# Mutations in a minibinder directed at a DUF4440 domain-containing protein

The binder covered a surface built mainly from loops and strands on its target, a DUF4440 domain-containing protein from Lactobacillaceae. This surface mixed nonpolar side chains, including a methionine, a tryptophan and two isoleucines, with polar groups and a charged arginine. All structures and binding effects described here were inferred by computation, and none was measured.

Target sequence: MEKNKAIDGYRQFNVAMRNSDVTTLKQLLSSDFTLTHMSGFVQPIDQWLAQIANGQMHYFSSREQSVNARAIKNGWQVTGNNIVNAQINRGIRTDWQLHTVMEIIEKDGIPVIQKAVVTPY

Starting 70-residue minibinder: DNQFIQEVLDSIIRIVILFRQFVKKISKNGDGDGDIKKEIKKFLKILRKELEYLKELLEEFREEIEKEEQ

Structure prediction before any mutation:
């Protein structure tokens, strides 16, 4: 898998996320995908996608500030900084500066995101 | 049950993150009195809304505990 295909996978993730496109997210993510939120909470795929679908997690926009990729054993570690406008439950909707690290591997010729770890920057 | 505790913890951590981001913003914008006041007002608005949500979560949690005690 080429580096640019892994970066495209990262970008498709952010587009699908800000559009609340659970169908596309499910196609991009491994069945055992987990998301580590900026709070440190590790969330399984089914719970996270359900929360997007029901509006508990609402991502209004995602503006890419940087993206890089580093080769790993079976794919790429893609690291990006995005400014994400999001509302969690009934909390404040605001811009979050989020540093995301993804492991993306190729399965049957397509990029599949194994996990994402999000921290604030 | 565990979901209430986790959401309370997440809200508290978000408040801490908001403070850290505010401090970084003020430190980088070292001059311009108007800019500092604008950032303080923005931060206080954001903080107040998240604190109100945390208050609501704590009240919901207290109510759930009281229902289990009867």
């Amino acid at each position: 898998m080429e580096k640019n295909k892994a970066i495209d996978g990262y970008r498709q993730f952010n587009v699908a996320m800000r559009n609340s496109d659970v169908t596309t997210l499910k196609q991009l993510l491994s069945s055992d995908f987990t998301l580590t939120h900026m709070s440190g909470f590790v969330q399984p795929i089914d719970q996270w996608l359900a929360q997007i679908a029901n509006g508990q997690m609402h991502y209004f926009s995602s503006r890419e500030q940087s993206v890089n990729a580093r080769a790993i054993k079976n794919g790429w570690q893609v690291t990006g900084n995005n400014i994400v406008n999001a509302q969690i439950n009934r909390g404040i909707r605001t811009d979050w500066q989020l540093h995301t690290v993804m492991e993306i591997i190729e399965k049957d010729g397509i990029p599949v995101i194994q996990k994402a770890v999000v921290t604030p920057y | 049950d565990n979901q209430f505790i986790q959401e309370v913890l997440d809200s508290i951590i978000r408040i801490v993150i908001l403070f850290r981001q505010f401090v970084k913003k003020i430190s980088k914008n070292g001059d311009g009195d108007g800019d500092i006041k604008k950032e303080i007002k923005k931060f206080l608005k954001i903080l107040r809304k998240e604190l109100e949500y945390l208050k609501e979560l704590l009240e919901e949690f207290r109510e759930e505990i009281e229902k289990e005690e009867q």

Initially, the binder's first helix lay against target Met38, Ser39, Phe41, Ile88, Trp96 and Pro120, and its second followed the target loop from Asn89 to Ile92. Each trial was compared with the parent sequence, the best design up to that point.

## Trial 1: Glu7Met, Ile46Val, Glu50Leu and Glu60Ile

Carrying Glu7Met, Ile46Val, Glu50Leu and Glu60Ile, the binder was predicted to bind far less readily. In the parent sequence, Glu50 hydrogen-bonded to the backbone of target Ile92, Ile46 rested against that residue, and Glu60 formed a salt bridge with target Arg90. The mutant could not be placed reliably, but its nonpolar replacements could supply neither polar interaction, a plausible cost.

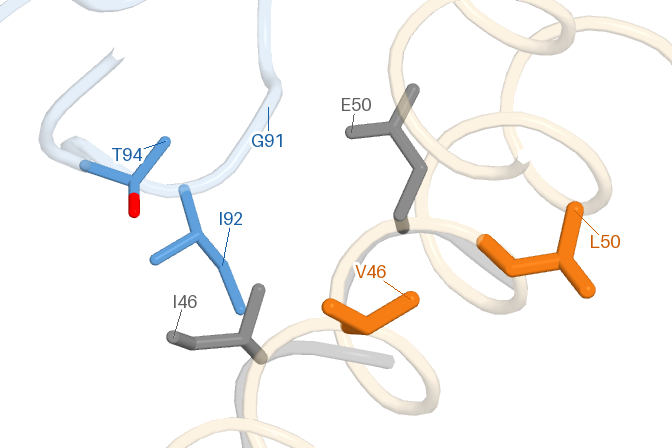
Glu50Leu and Ile46Val near target Gly91, Ile92 and Thr94, with old side chains in gray, new ones in orange and target residues in blue. Dashes in these pictures mark polar contacts in a single prediction; the discussion ignores those that don't recur across predictions.

## Trial 2: Ile13Tyr and Lys49Ile

Ile13Tyr with Lys49Ile was of interest because it impaired predicted binding. Tyr13 kept the contact with target Ser39 and reached target Met38, which binder Arg14 ceased to touch. Position 49 stayed against target Ile92. The bulky ring may have crowded its neighbor, although the two mutations were not separated.

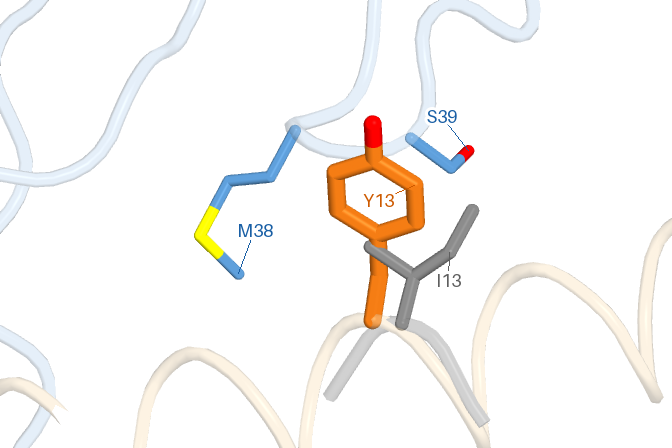
Ile13Tyr beside target Met38 and Ser39.

## Trial 3: Ile46Leu

Computed binding for Ile46Leu was essentially unaltered, and the mutation was not kept. Leucine preserved the second helix's contact with target Ile92 and added target Thr94. Elsewhere, binder Leu18 reached target Ile92, while binder Arg14 and Tyr53 lost target Ile88 and Asn89, respectively. These gains and losses may have canceled.

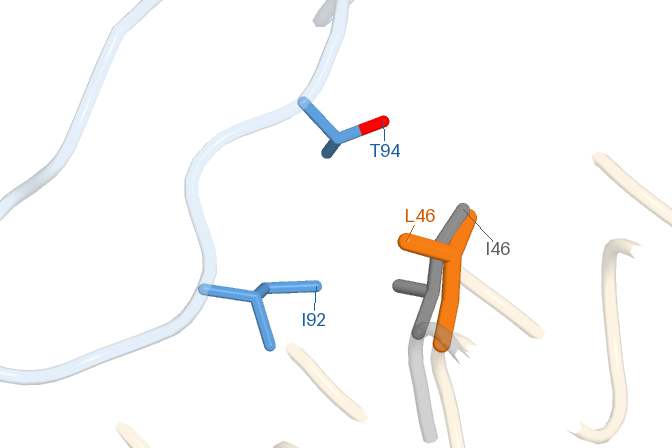
Ile46Leu beside target Ile92 and Thr94.

## Trial 4: Glu7Gln, Arg14Phe, Leu18Phe and Gln21Asn

Introducing Glu7Gln, Arg14Phe, Leu18Phe and Gln21Asn into the first helix sharply lowered predicted affinity. Binder Arg14 and Leu18 had both leaned on target Trp96. Two rigid rings one turn apart may have fitted poorly there, but with four mutations and no dependable model of the complex, the cause remained open.

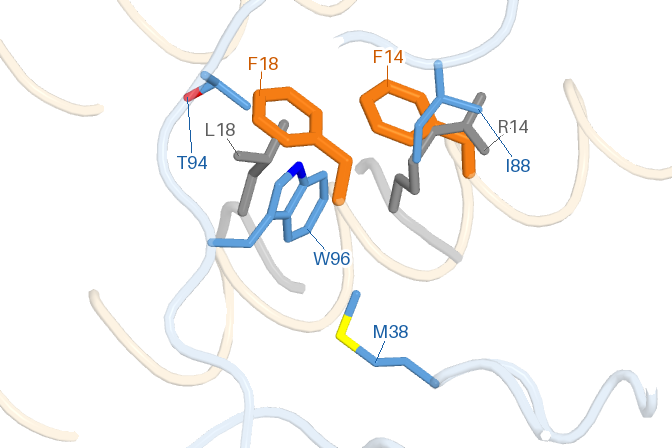
Arg14Phe and Leu18Phe near target Met38, Ile88, Thr94 and Trp96.

## Trial 5: Arg14Asn

The complex bearing Arg14Asn was predicted to be looser than that of the parent sequence. Arginine had lain against target Met38, Ile88 and Trp96, whereas the mutant's placement was uncertain. Asparagine has only one methylene group and was probably too short to cover this nonpolar patch.

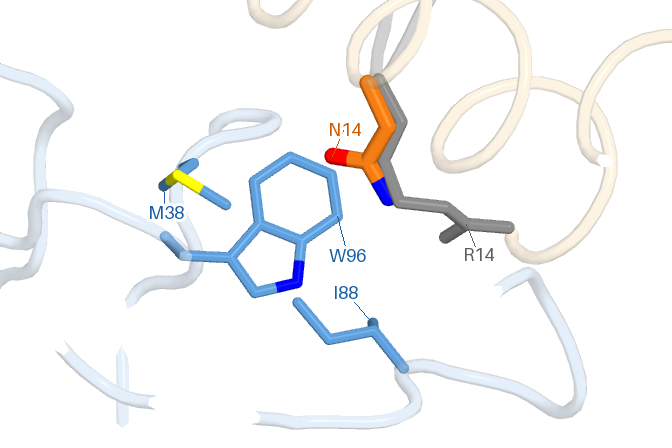
Arg14Asn near target Met38, Ile88 and Trp96.

## Trial 6: Asp10Ala, Leu18Ala, Glu50Ile and Tyr53Ile

Applied to the parent sequence, Asp10Ala, Leu18Ala, Glu50Ile and Tyr53Ile strongly disfavored modelled binding. They removed the side chains that hydrogen-bonded to target Ser39 and Ile92, the leucine on target Trp96, and the ring lying along target Asn89, Arg90 and Gly91. No trustworthy bound arrangement emerged, and any of these losses could have contributed.

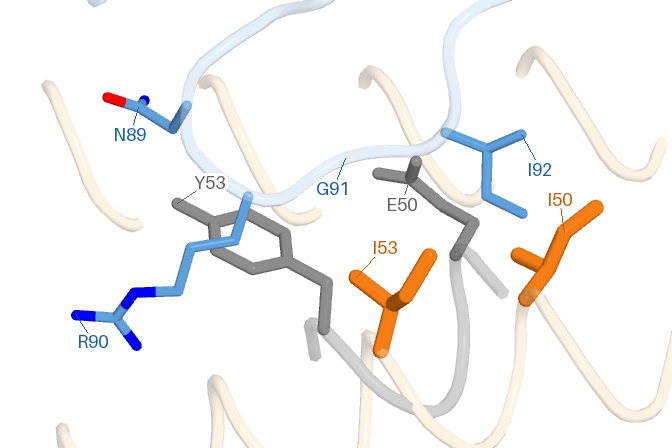
Tyr53Ile and Glu50Ile near target Asn89, Arg90, Gly91 and Ile92.

## Trial 7: Ile13Val and Arg14Glu

With Ile13Val and Arg14Glu, the binder was expected to bind less readily. The mutations shortened the side chain on target Ser39 and reversed the charge beside target Met38, Ile88 and Trp96. The new contacts could not be established, nor could the loss be assigned to either mutation.

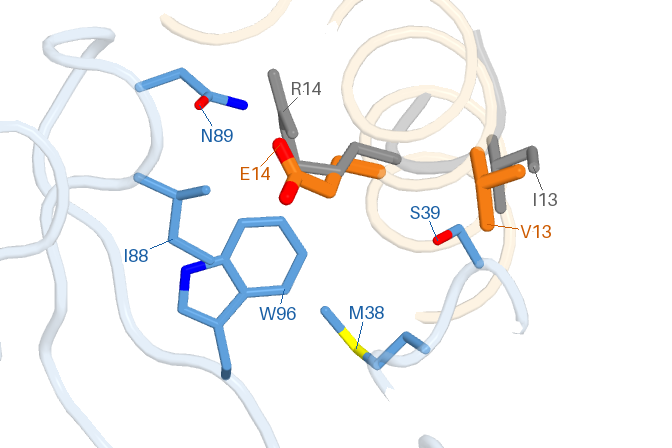
Arg14Glu and Ile13Val near target Met38, Ser39, Ile88, Asn89 and Trp96.

## Trial 8: Glu60Arg

Glu60Arg was informative because it weakened predicted binding. Binder Glu60 and Glu56 had both formed salt bridges with target Arg90. Both bridges disappeared, and Arg60 found no lasting partner, although binder Tyr53 gained a hydrogen bond to the backbone of target Asn89. A positive charge probably suited the neighborhood of Arg90 poorly.

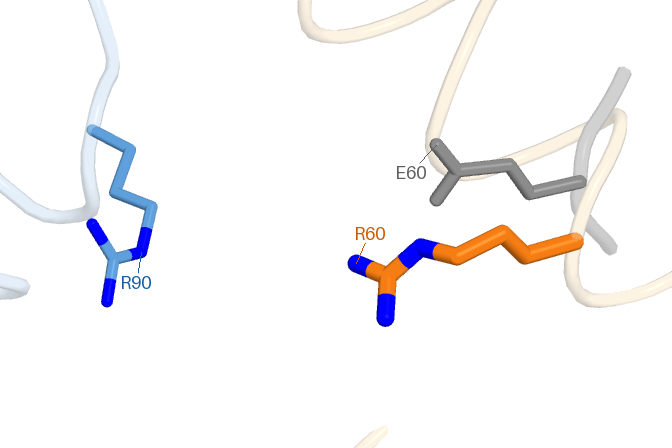
Glu60Arg near target Arg90.

## Trial 9: Gln3Glu

Computed binding for Gln3Glu was tighter, and this design became the parent sequence. Neither residue at this position, early in the first helix, touched the target consistently, so direct contacts did not explain the gain. A negative charge near a helix's amino terminus can stabilize it, which offered one possible reason.

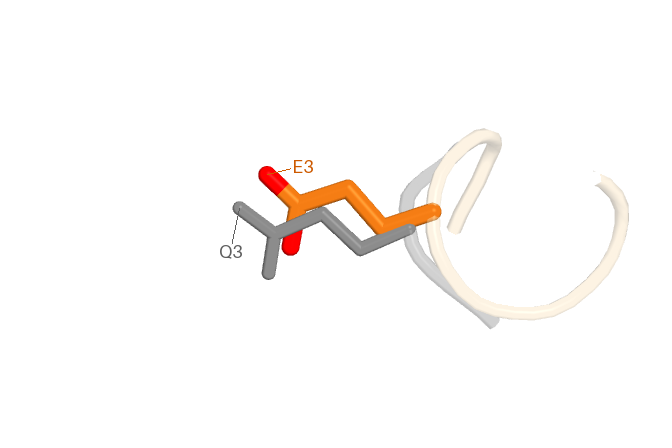
Gln3Glu, with no target residue close enough to be drawn.

## Trial 10: Ile46Leu and Tyr53Ser

Introducing Ile46Leu and Tyr53Ser greatly lowered predicted affinity. Leu46 still met target Ile92, but Ser53 only grazed the loop that tyrosine had covered. Binder Glu7 lost a hydrogen bond that it made to target Asn89 in the new parent sequence, and binder Glu50 lost its packing against Ile92, although binder Glu3 gained a hydrogen bond to target Gln47. Because Ile46Leu alone had been neutral, the missing ring was the likelier cause.

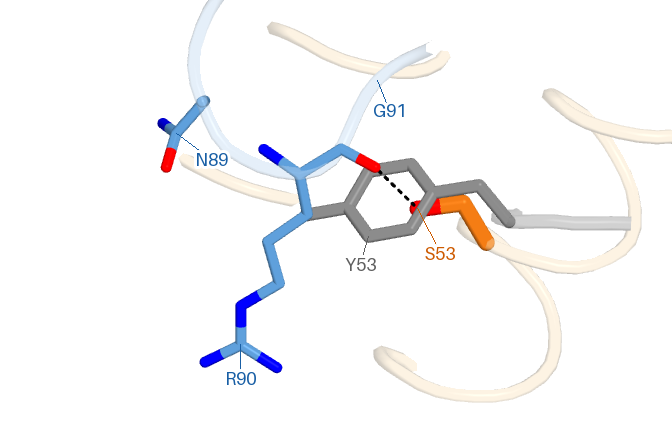
Tyr53Ser beside target Asn89, Arg90 and Gly91.

## Trial 11: Ile13Leu

The complex bearing Ile13Leu was predicted to be much looser than that of the parent sequence. Leucine touched target Ser39 as isoleucine had, and only the hydrogen bond from binder Glu7 to target Asn89 was lost. The contacts hardly explained so large an effect, which suggested sensitivity to where the side chain branched.

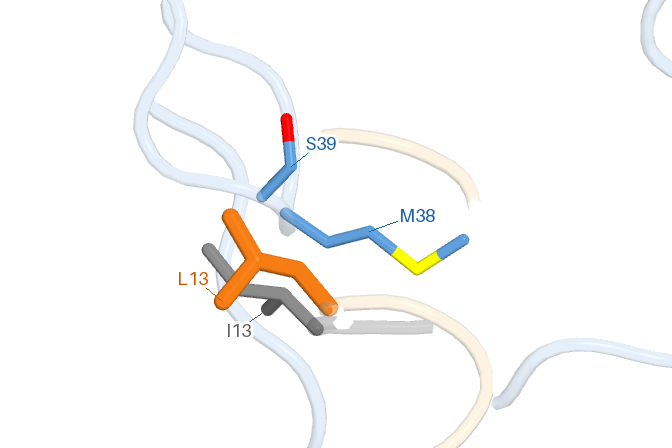
Ile13Leu beside target Met38 and Ser39.

## Trial 12: Gln21Leu and Lys24Met

Applied to the parent sequence, Gln21Leu and Lys24Met heavily disfavored computed binding. Gln21 had brushed target Asp95, Trp96, Gln97, Pro120 and Tyr121, and Lys24 had lightly touched Tyr121. Afterward, only a faint contact between Leu21 and Tyr121 remained from the pair. This edge of the site may have preferred polar side chains.

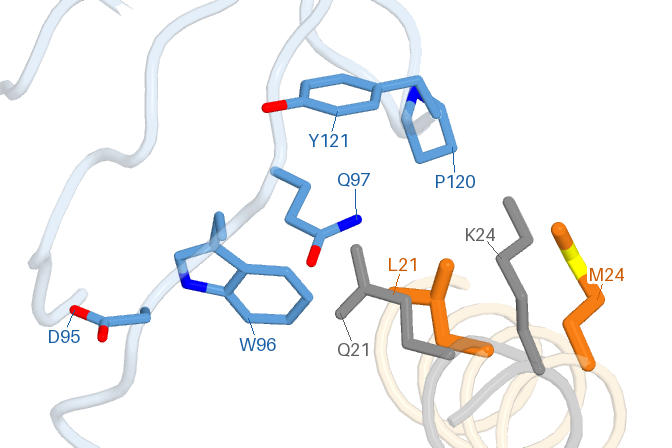
Gln21Leu and Lys24Met near target Asp95, Trp96, Gln97, Pro120 and Tyr121.

## Trial 13: Arg14Glu and Glu50Gln

Carrying Arg14Glu and Glu50Gln, the binder was predicted to bind more readily, and both mutations were kept. Glu14 retained target Ile88 and Trp96 but left Met38, while Gln50 preserved the packing and backbone hydrogen bond at target Ile92. Binder Glu7 replaced Glu56 in a salt bridge with target Arg90 and traded its hydrogen bond to target Asn89 for packing, as binder Tyr53 left that residue.

Removing a positive charge may have eased the approach to Arg90. However, Arg14Glu had belonged to an unfavorable pair in trial 7, so any benefit apparently depended on the surrounding sequence.

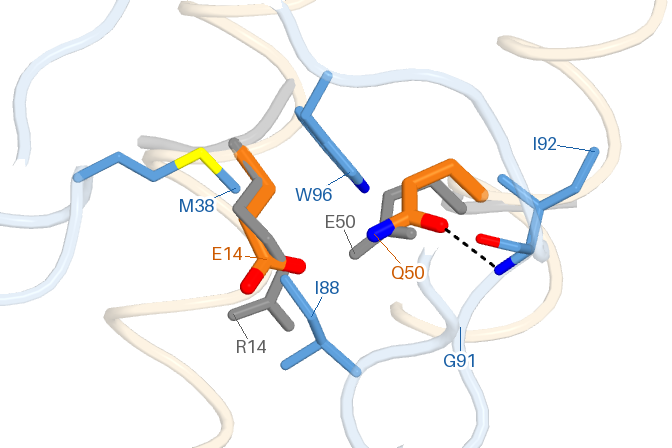
Arg14Glu and Glu50Gln near target Met38, Ile88, Gly91, Ile92 and Trp96.

## Trial 14: Glu7Asp and Lys45Arg

Glu7Asp with Lys45Arg merited attention because it impaired modelled binding. Asp7 hydrogen-bonded to target Asn89, but the salt bridges from binder positions 7 and 60 to target Arg90 were both lost. Position 45 made no persistent target contact in either form, so the shorter reach of aspartate was the more plausible explanation.

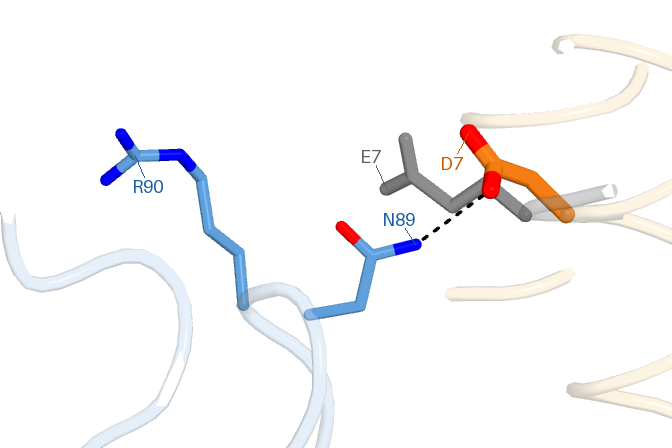
Glu7Asp beside target Asn89 and Arg90.

## Trial 15: Asp10Gln, Ile17Val, Lys42Glu and Ile46Leu

Computed binding for Asp10Gln, Ile17Val, Lys42Glu and Ile46Leu was tighter, and all four entered the parent sequence. Position 10 exchanged its hydrogen bond to target Ser39 for packing against target Ile88. Val17 kept target Met38, Trp96 and Pro120, Leu46 kept target Ile92, and position 42 still lacked a regular partner.

Binder Ile13 and Leu18 also reached Met38 and Ile92, respectively, and binder Gln21 hydrogen-bonded to the backbone of target Asp95. The first helix may have seated more closely, though no single mutation could be credited.

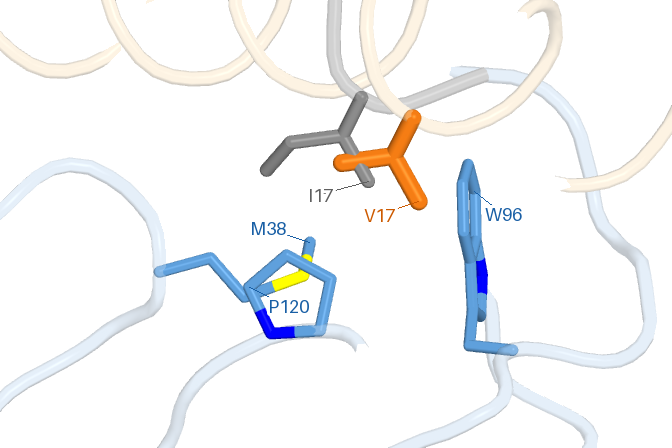
Ile17Val beside target Met38, Trp96 and Pro120.

## Trial 16: Ile13Val and Ile65Val

Introducing Ile13Val and Ile65Val left predicted affinity about the same, and neither was retained. Valine, which branches at the beta carbon as isoleucine does, maintained position 13's contacts with target Met38 and Ser39. Position 65 had no stable contact with the target before or after.

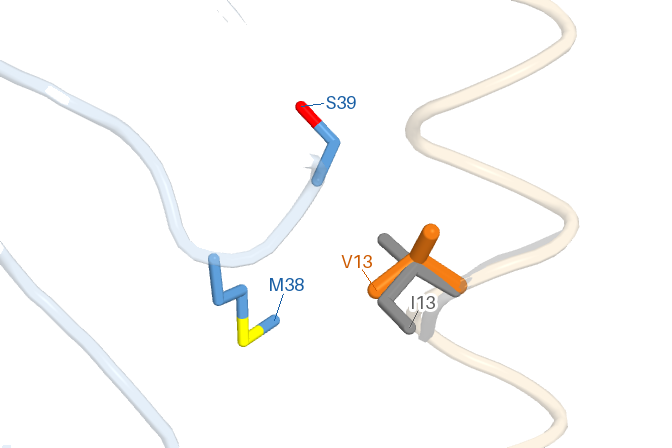
Ile13Val beside target Met38 and Ser39.

## The resulting design and the target's preferences

The best design came from trial 15 and was predicted to bind far better than the start, with a confidently modelled interface. It carried Gln3Glu, Asp10Gln, Arg14Glu, Ile17Val, Lys42Glu, Ile46Leu and Glu50Gln.

Final sequence: DNEFIQEVLQSIIEIVVLFRQFVKKISKNGDGDGDIKKEIKEFLKLLRKQLEYLKELLEEFREEIEKEEQ

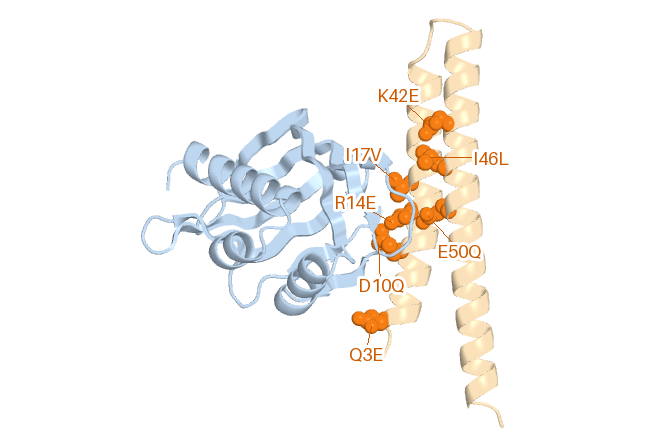
The final complex, with the target in pale blue, the binder in pale orange and side chains that differ from the start as orange spheres.

On the binder's first helix, the predictions favored a beta-branched residue at position 13 against target Met38 and Ser39, and glutamate at position 3, away from direct contact. Target Trp96 was covered by aliphatic residues at 17 and 18 and a side chain longer than asparagine at 14. Polar residues were favored at 21 and 24, where Gln21 finally hydrogen-bonded to the backbone of target Asp95 and Gln97, and Lys24 to that of target Tyr121.

Along the target loop, the favored binder offered glutamates at 7 and 60 to Arg90 and tyrosine at 53 to Arg90 and Gly91. It met target Ile92 with leucine or isoleucine at 46 and a hydrogen-bonding side chain at 50. The predictions argued directly against leucine at 13, asparagine at 14 and arginine at 60. Less certainly, because the mutations came in groups, they argued against shortening 7 or 53, placing aromatic rings at 13, 14 or 18, and making 21, 24 or 50 nonpolar.